A nanobody against a Lactobacillales nucleotidyltransferase

The surface this nanobody covered was made of two helices and the loops beside them, with leucine and isoleucine side chains lying among polar and charged ones. The target was a nucleotidyltransferase family protein from Lactobacillales, possibly just one domain of it.

Target sequence: MKIAEQDILNQFTADKDLMTILTMIRSLQLKDSWLAAGSVRNFIWNYLSNQLGFDKETDVDVIFFDPAISYEETLKIETKLKENYPNYNWELKNQVYMHIHNPNTEPYRDSRDAMSKYPERCTAIGLRLLDNDQLELFAPLMV

Starting nanobody: DVQLQASGGGSVQAGGSLRLSCVASQNISKFIGMGWYRQVPGSQRERVALILLGVELYAGSVEGRFTISRDNAKNSIYLQMNNLKPEDSAVYYCRAADDYDYWGQGTQVTVSS

This is the structural model for those sequences.
Amino acid sequence: MKIAEQDILNQFTADKDLMTILTMIRSLQLKDSWLAAGSVRNFIWNYLSNQLGFDKETDVDVIFFDPAISYEETLKIETKLKENYPNYNWELKNQVYMHIHNPNTEPYRDSRDAMSKYPERCTAIGLRLLDNDQLELFAPLMV
Amino acid sequence: DVQLQASGGGSVQAGGSLRLSCVASQNISKFIGMGWYRQVPGSQRERVALILLGVELYAGSVEGRFTISRDNAKNSIYLQMNNLKPEDSAVYYCRAADDYDYWGQGTQVTVSS
């Protein structure tokens, strides 16, 4: 069975939790920001397996890329996000700082660069809600 | 519908101060973020200062000179701009966000040397 990207995007649009999350990410006004990794991969996998979509037990990985926002400021925003919107397991990660855990890795250029270098192939995936209410999927390793 | 009205721009000598105000038509406590952006002709609009979930974020070029603040009772945010430089000359726009983005009409700041 062949699954078009648009069919997947239609399933994203139909999910209340996913759309709430994507709308929140857009409203944070963080540069180059995406829903990434586990939440996106798990939703697609559930759809392909004929299961119900979003799993609230999965971490909601919000990434962004902004050298002007410190690691400490990122932690403060993450804490407020968790406090104000406790229905989801938020994680907020400025990709500027994520390469420090991998000494052989160059600093990332942007969020797409960071996602493309994630160690698990199926986690190299991102999703965002654009200003025109269209969804953008970044999945360089999916065909 | 949310309306944002920015004011307080003007002309000032380098080293001077200005205070920008932005009044919202609705209660600002519901917004996830509110802040100030600026734009010079031929450039992209850039973030100057933002209150995001109560966390104050500043552009590096204004840190220590500009202060953003919020007065929920007046449905307003402010930008106190001290030690102004010619490089700060721009149109300043206030922004608020909930499920949607809202922008003010902008106020001109001109800093002469």

Numbering runs sequentially along each chain, without an antibody scheme. Every structure and every effect on binding described here was computed, not measured.

At the start, the binder's CDR2 lay across the target's L28, L30, I77 and L81. CDR1 and CDR3 met the helix carrying target S27, and several binder residues surrounded target Q29.

The first mutant, K30->I in CDR1, left the calculation indifferent. Neither lysine nor isoleucine made steady contact with the target, and the starting design stayed in place.

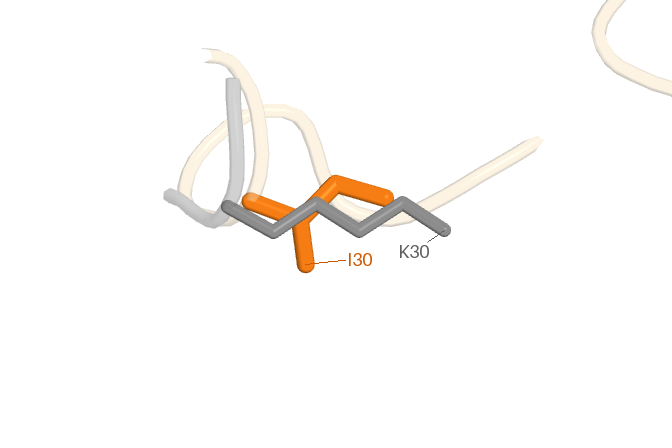
K30->I, with no target residue near enough to draw; close-ups show the old side chain in gray, the new one in orange and target residues in blue. In every panel, a dashed line is a polar contact in that particular model; the description keeps to bonds found in a majority of the models.

L57->M in CDR2 was strongly disfavored. Leucine had rested against target E73 and I77, whereas the mutant could not be placed on the target with confidence. Methionine is also hydrophobic, though more flexible, and without a reliable structure the cause remained unclear.

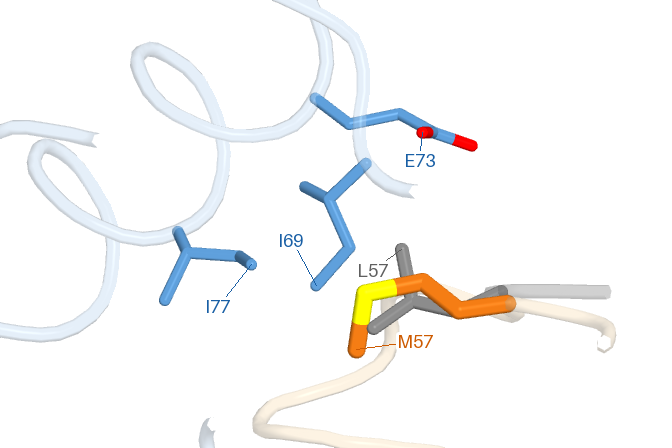
L57->M with target I69, E73 and I77.

The calculation favored E56->L, next door in CDR2. Both side chains only grazed target E73, so contacts did not explain the gain, although removing a negative charge near that glutamate may have helped. This became the best design so far.

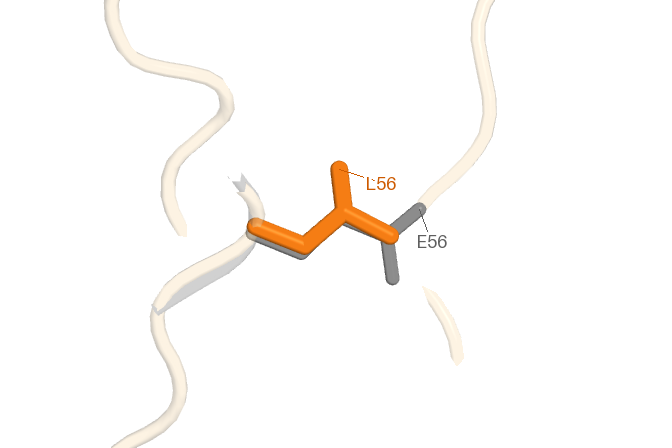
E56->L, with no target residue close enough to show.

Pairing L56->I with R95->A in CDR3 was heavily disfavored. Position 56 still just brushed target E73, but alanine gave up the arginine's hydrogen bond and packing with target Q29. That loss seemed the likelier cause, though the edits were not separated.

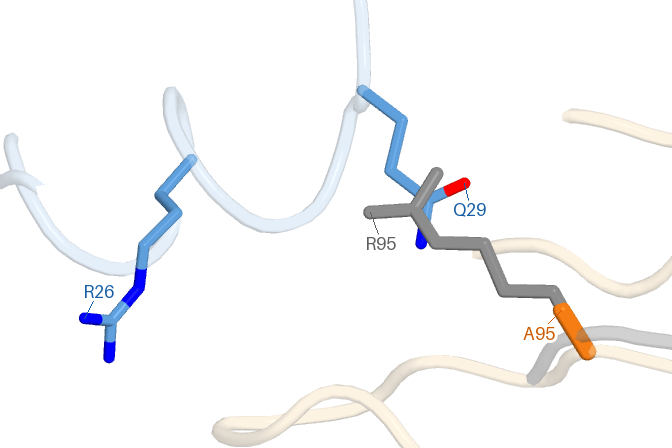
R95->A with target R26 and Q29.

L52->I in CDR2 with D99->I in CDR3 made no real difference. I52 covered target L28, L30 and I77 as leucine had. I99 kept the contact with target T23 and formed a backbone hydrogen bond to R26, which needs no particular side chain. Neither edit was kept.

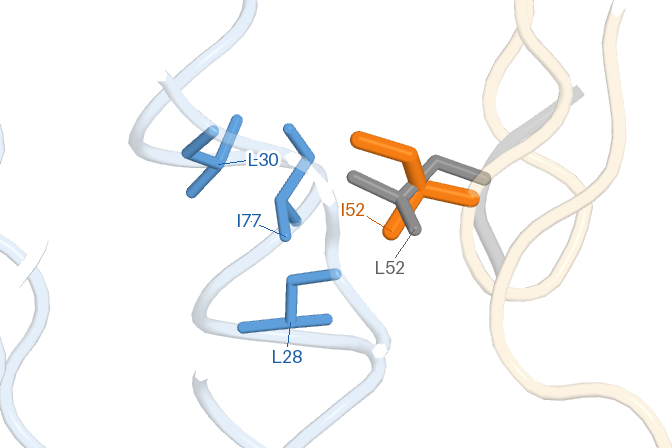
L52->I with target L28, L30 and I77.

V55->K in CDR2 was disfavored by the calculation. Valine had nestled against target K76 and I77, while lysine hardly reached these or K80. A positive charge between two target lysines was probably a poor trade for that packing.

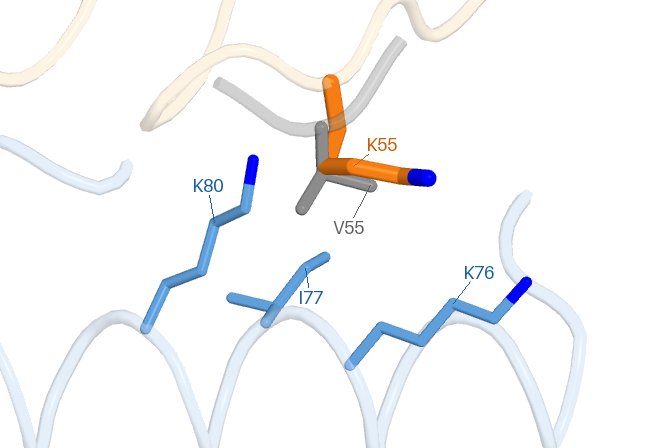
V55->K with target K76, I77 and K80.

Next came G33->S in CDR1 with L57->I, which the calculation favored. Glycine had made no steady contact, but serine lay against target Q29 and hydrogen-bonded to both that residue and the backbone of S27. Position 57 moved from target E73 and I77 to I69, a natural hydrophobic partner. Either edit could have contributed, and both entered the best design so far.

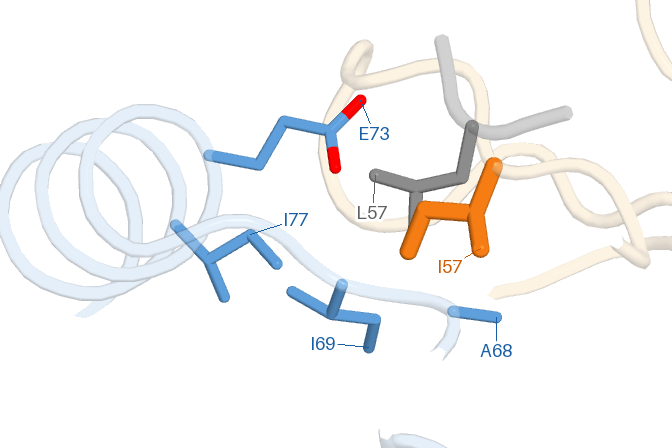
L57->I with target A68, I69, E73 and I77.

The calculation was neutral on V55->Q, which was left behind. Glutamine lost valine's contact with target E73 but still packed against K76 and I77. Set beside the lysine mutant, this suggested that the site accepted a polar residue if it was uncharged and kept that packing.

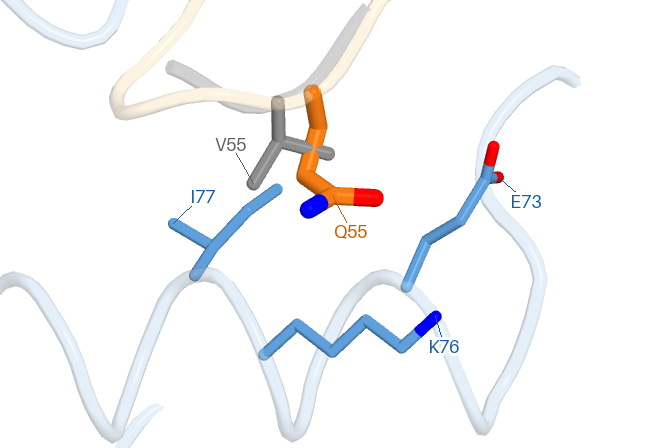
V55->Q with target E73, K76 and I77.

R95->T was likewise neither favored nor disfavored. Arginine had by now been touching target Q29 and forming a salt bridge with D131. Threonine dropped the bridge and hydrogen-bonded to Q29, while binder S33 lost its hold on Q29. The bridge appeared dispensable, but the best design so far retained R95.

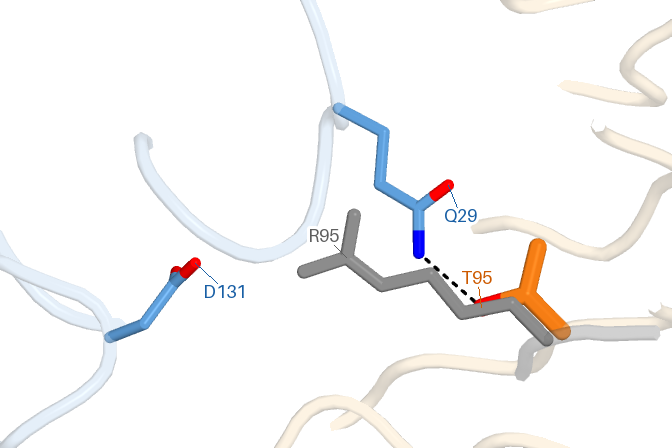
R95->T with target Q29 and D131.

Two CDR2 edits, L53->I and Y58->D, were together disfavored by a wide margin. I53 added target L28 and N84 to leucine's partners, K80 and L81. Tyrosine had only skimmed target A68, but aspartate brought a negative charge close to E73. Repulsion was one possible cause, as was the loss of hydrogen bonds from binder S33 and Y37 to target Q29.

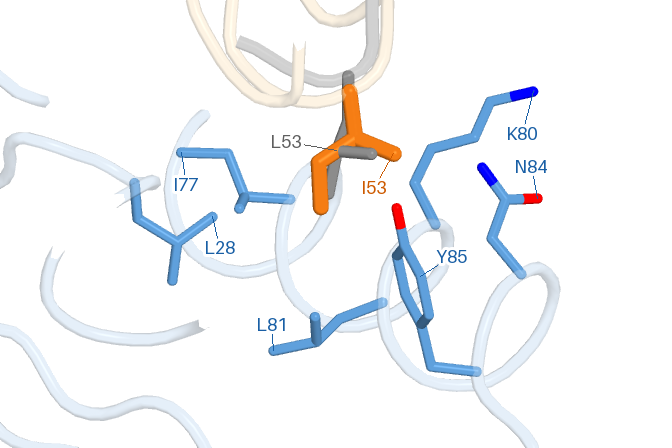
L53->I with target L28, K80, L81 and N84.

Combining Y58->T with D98->E in CDR3 left the prediction about level, and neither was adopted. Threonine, like tyrosine, scarcely met target A68. Position 98 went from light contact with target T23 and S27 to a backbone hydrogen bond with S27. The ring at 58 therefore seemed unnecessary.

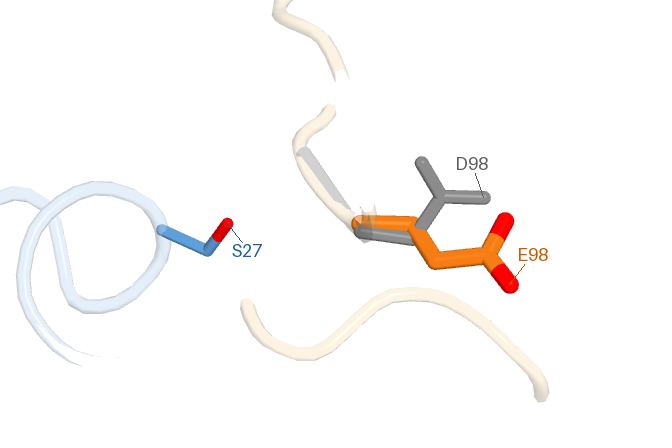
D98->E with target S27.

L53->E with Y58->D was strongly disfavored. Glutamate kept leucine's contacts with target K80 and L81 and added hydrogen bonds to N84 and Y85, yet it placed a charge against a hydrophobic patch. D58 made no steady contact, and binder S33 came away from target Q29. Both mutants carrying D58 had fared badly, but both had also replaced L53, so the blame could not be assigned.

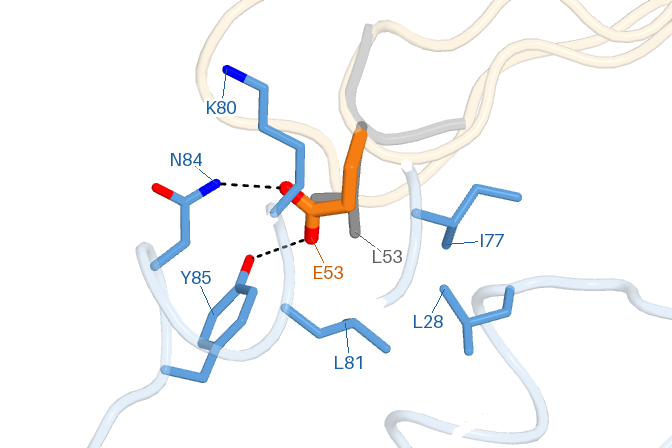
L53->E with target K80, L81, N84 and Y85.

The calculation showed no preference for or against I57->N with R95->H. Asparagine exchanged the packing on target I69 for hydrogen bonds to E73 and the backbone of A68. Histidine stayed against target Q29 without the salt bridge to D131. Binder S33 lost its hydrogen bonds, so gains and losses may have balanced, and the pair was set aside.

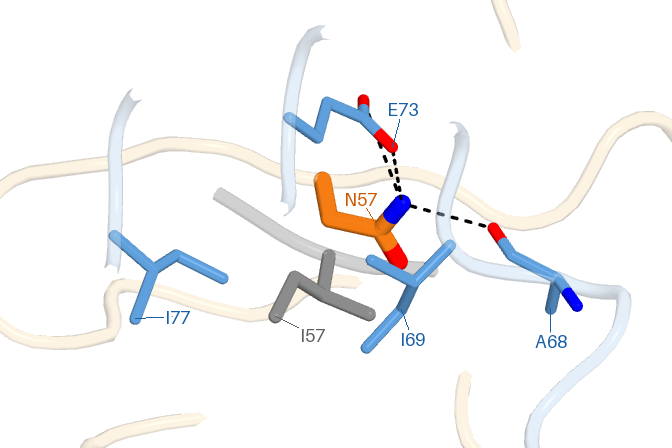
I57->N with target A68, I69 and E73.

L53->I with I57->R was sharply disfavored. I53 touched target I77 and K80 but no longer L81. Arginine left target I69 for a salt bridge with D66, which also put it near the positive K31. The binder shifted on the target and its S33 lost Q29, perhaps because the long, charged side chain fitted poorly, though I53 was also suspect.

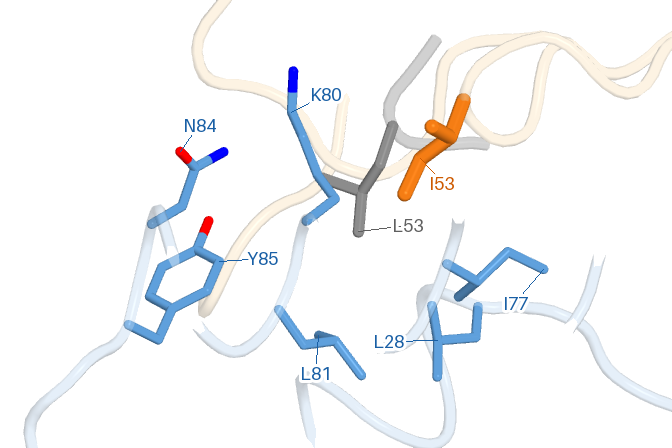
L53->I with target I77, K80 and L81.

I57->Y with R95->T was also strongly disfavored by the calculation. Tyrosine moved from target I69 to E73 and I77, hydrogen-bonding to the E73 backbone. T95 again traded the salt bridge for a hydrogen bond to target Q29, while binder Y37 lost contact with Q29. Since R95->T alone had been neutral, the evidence pointed to the tyrosine, possibly through its bulk.

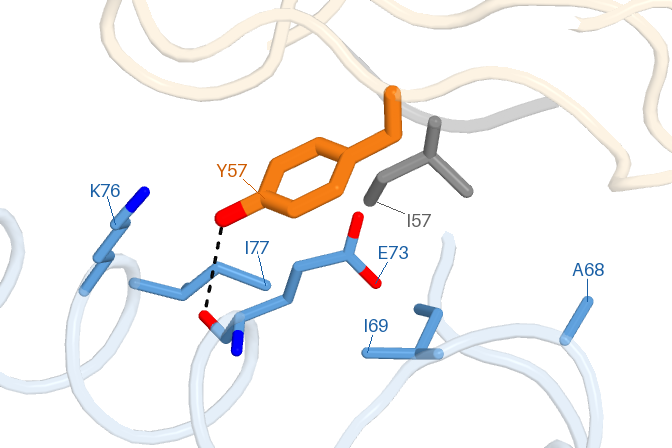
I57->Y with target I69, E73 and I77.

L52->V with D101->S in CDR3 was favored. The smaller valine released target L30 but kept L28 and I77, and binder L53 now reached L28 too. Aspartate had sat near the like-charged target D131, which serine only grazed. A closer fit, relief of repulsion or both could explain the gain, and both edits were kept.

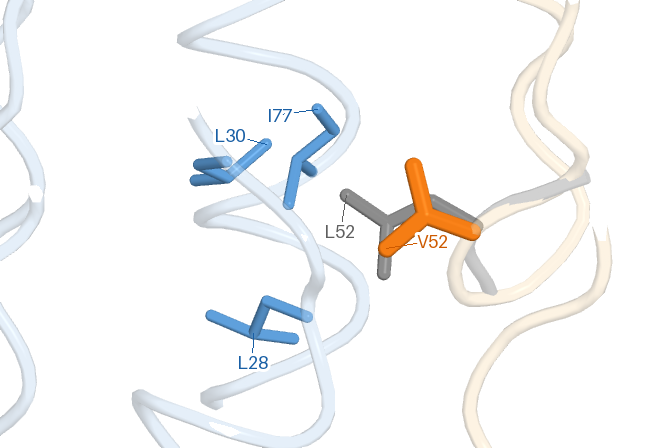
L52->V with target L28, L30 and I77.

That mutant was the best overall, with a confidently predicted interface, and the calculation favored it greatly over the start. It carried G33->S, L52->V, E56->L, L57->I and D101->S.

Final nanobody: DVQLQASGGGSVQAGGSLRLSCVASQNISKFISMGWYRQVPGSQRERVALIVLGVLIYAGSVEGRFTISRDNAKNSIYLQMNNLKPEDSAVYYCRAADDYSYWGQGTQVTVSS

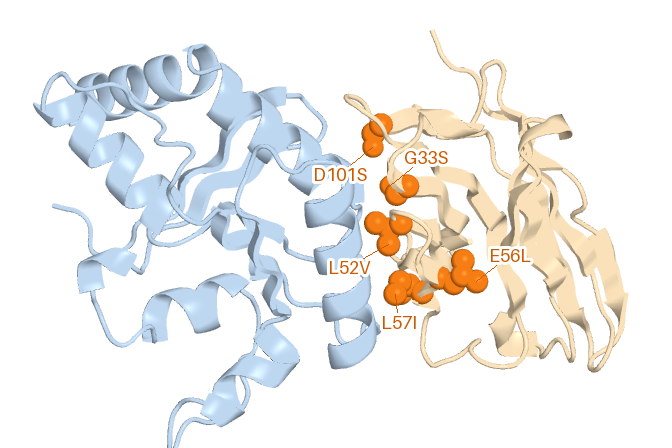
The final complex, with the target in pale blue, the binder in pale orange and side chains that differ from the start as orange spheres.

The predictions favored a binder that covered this target's hydrophobic patches with compact aliphatic side chains: V52 on target L28 and I77, L53 on L28, K80 and L81, V55 on K76 and I77, and I57 by I69. Uncharged amides were tolerated at 55 and, in a paired mutant, at 57. Target Q29 was the polar center, hydrogen-bonded by binder S33 and Y37 and flanked by L50, A97 and R95, where threonine or histidine also kept contact. Binder I32 and D99 held the helix around target S27, and framework R47 paired with target D66.

The favored designs shed acidic side chains at binder positions 56 and 101, near target E73 and D131. The predictions argued against lysine at 55 and long or bulky residues at 57. Less certainly, because these came only in pairs, they warned against replacing L53, placing aspartate at 58 or cutting position 95 down to alanine.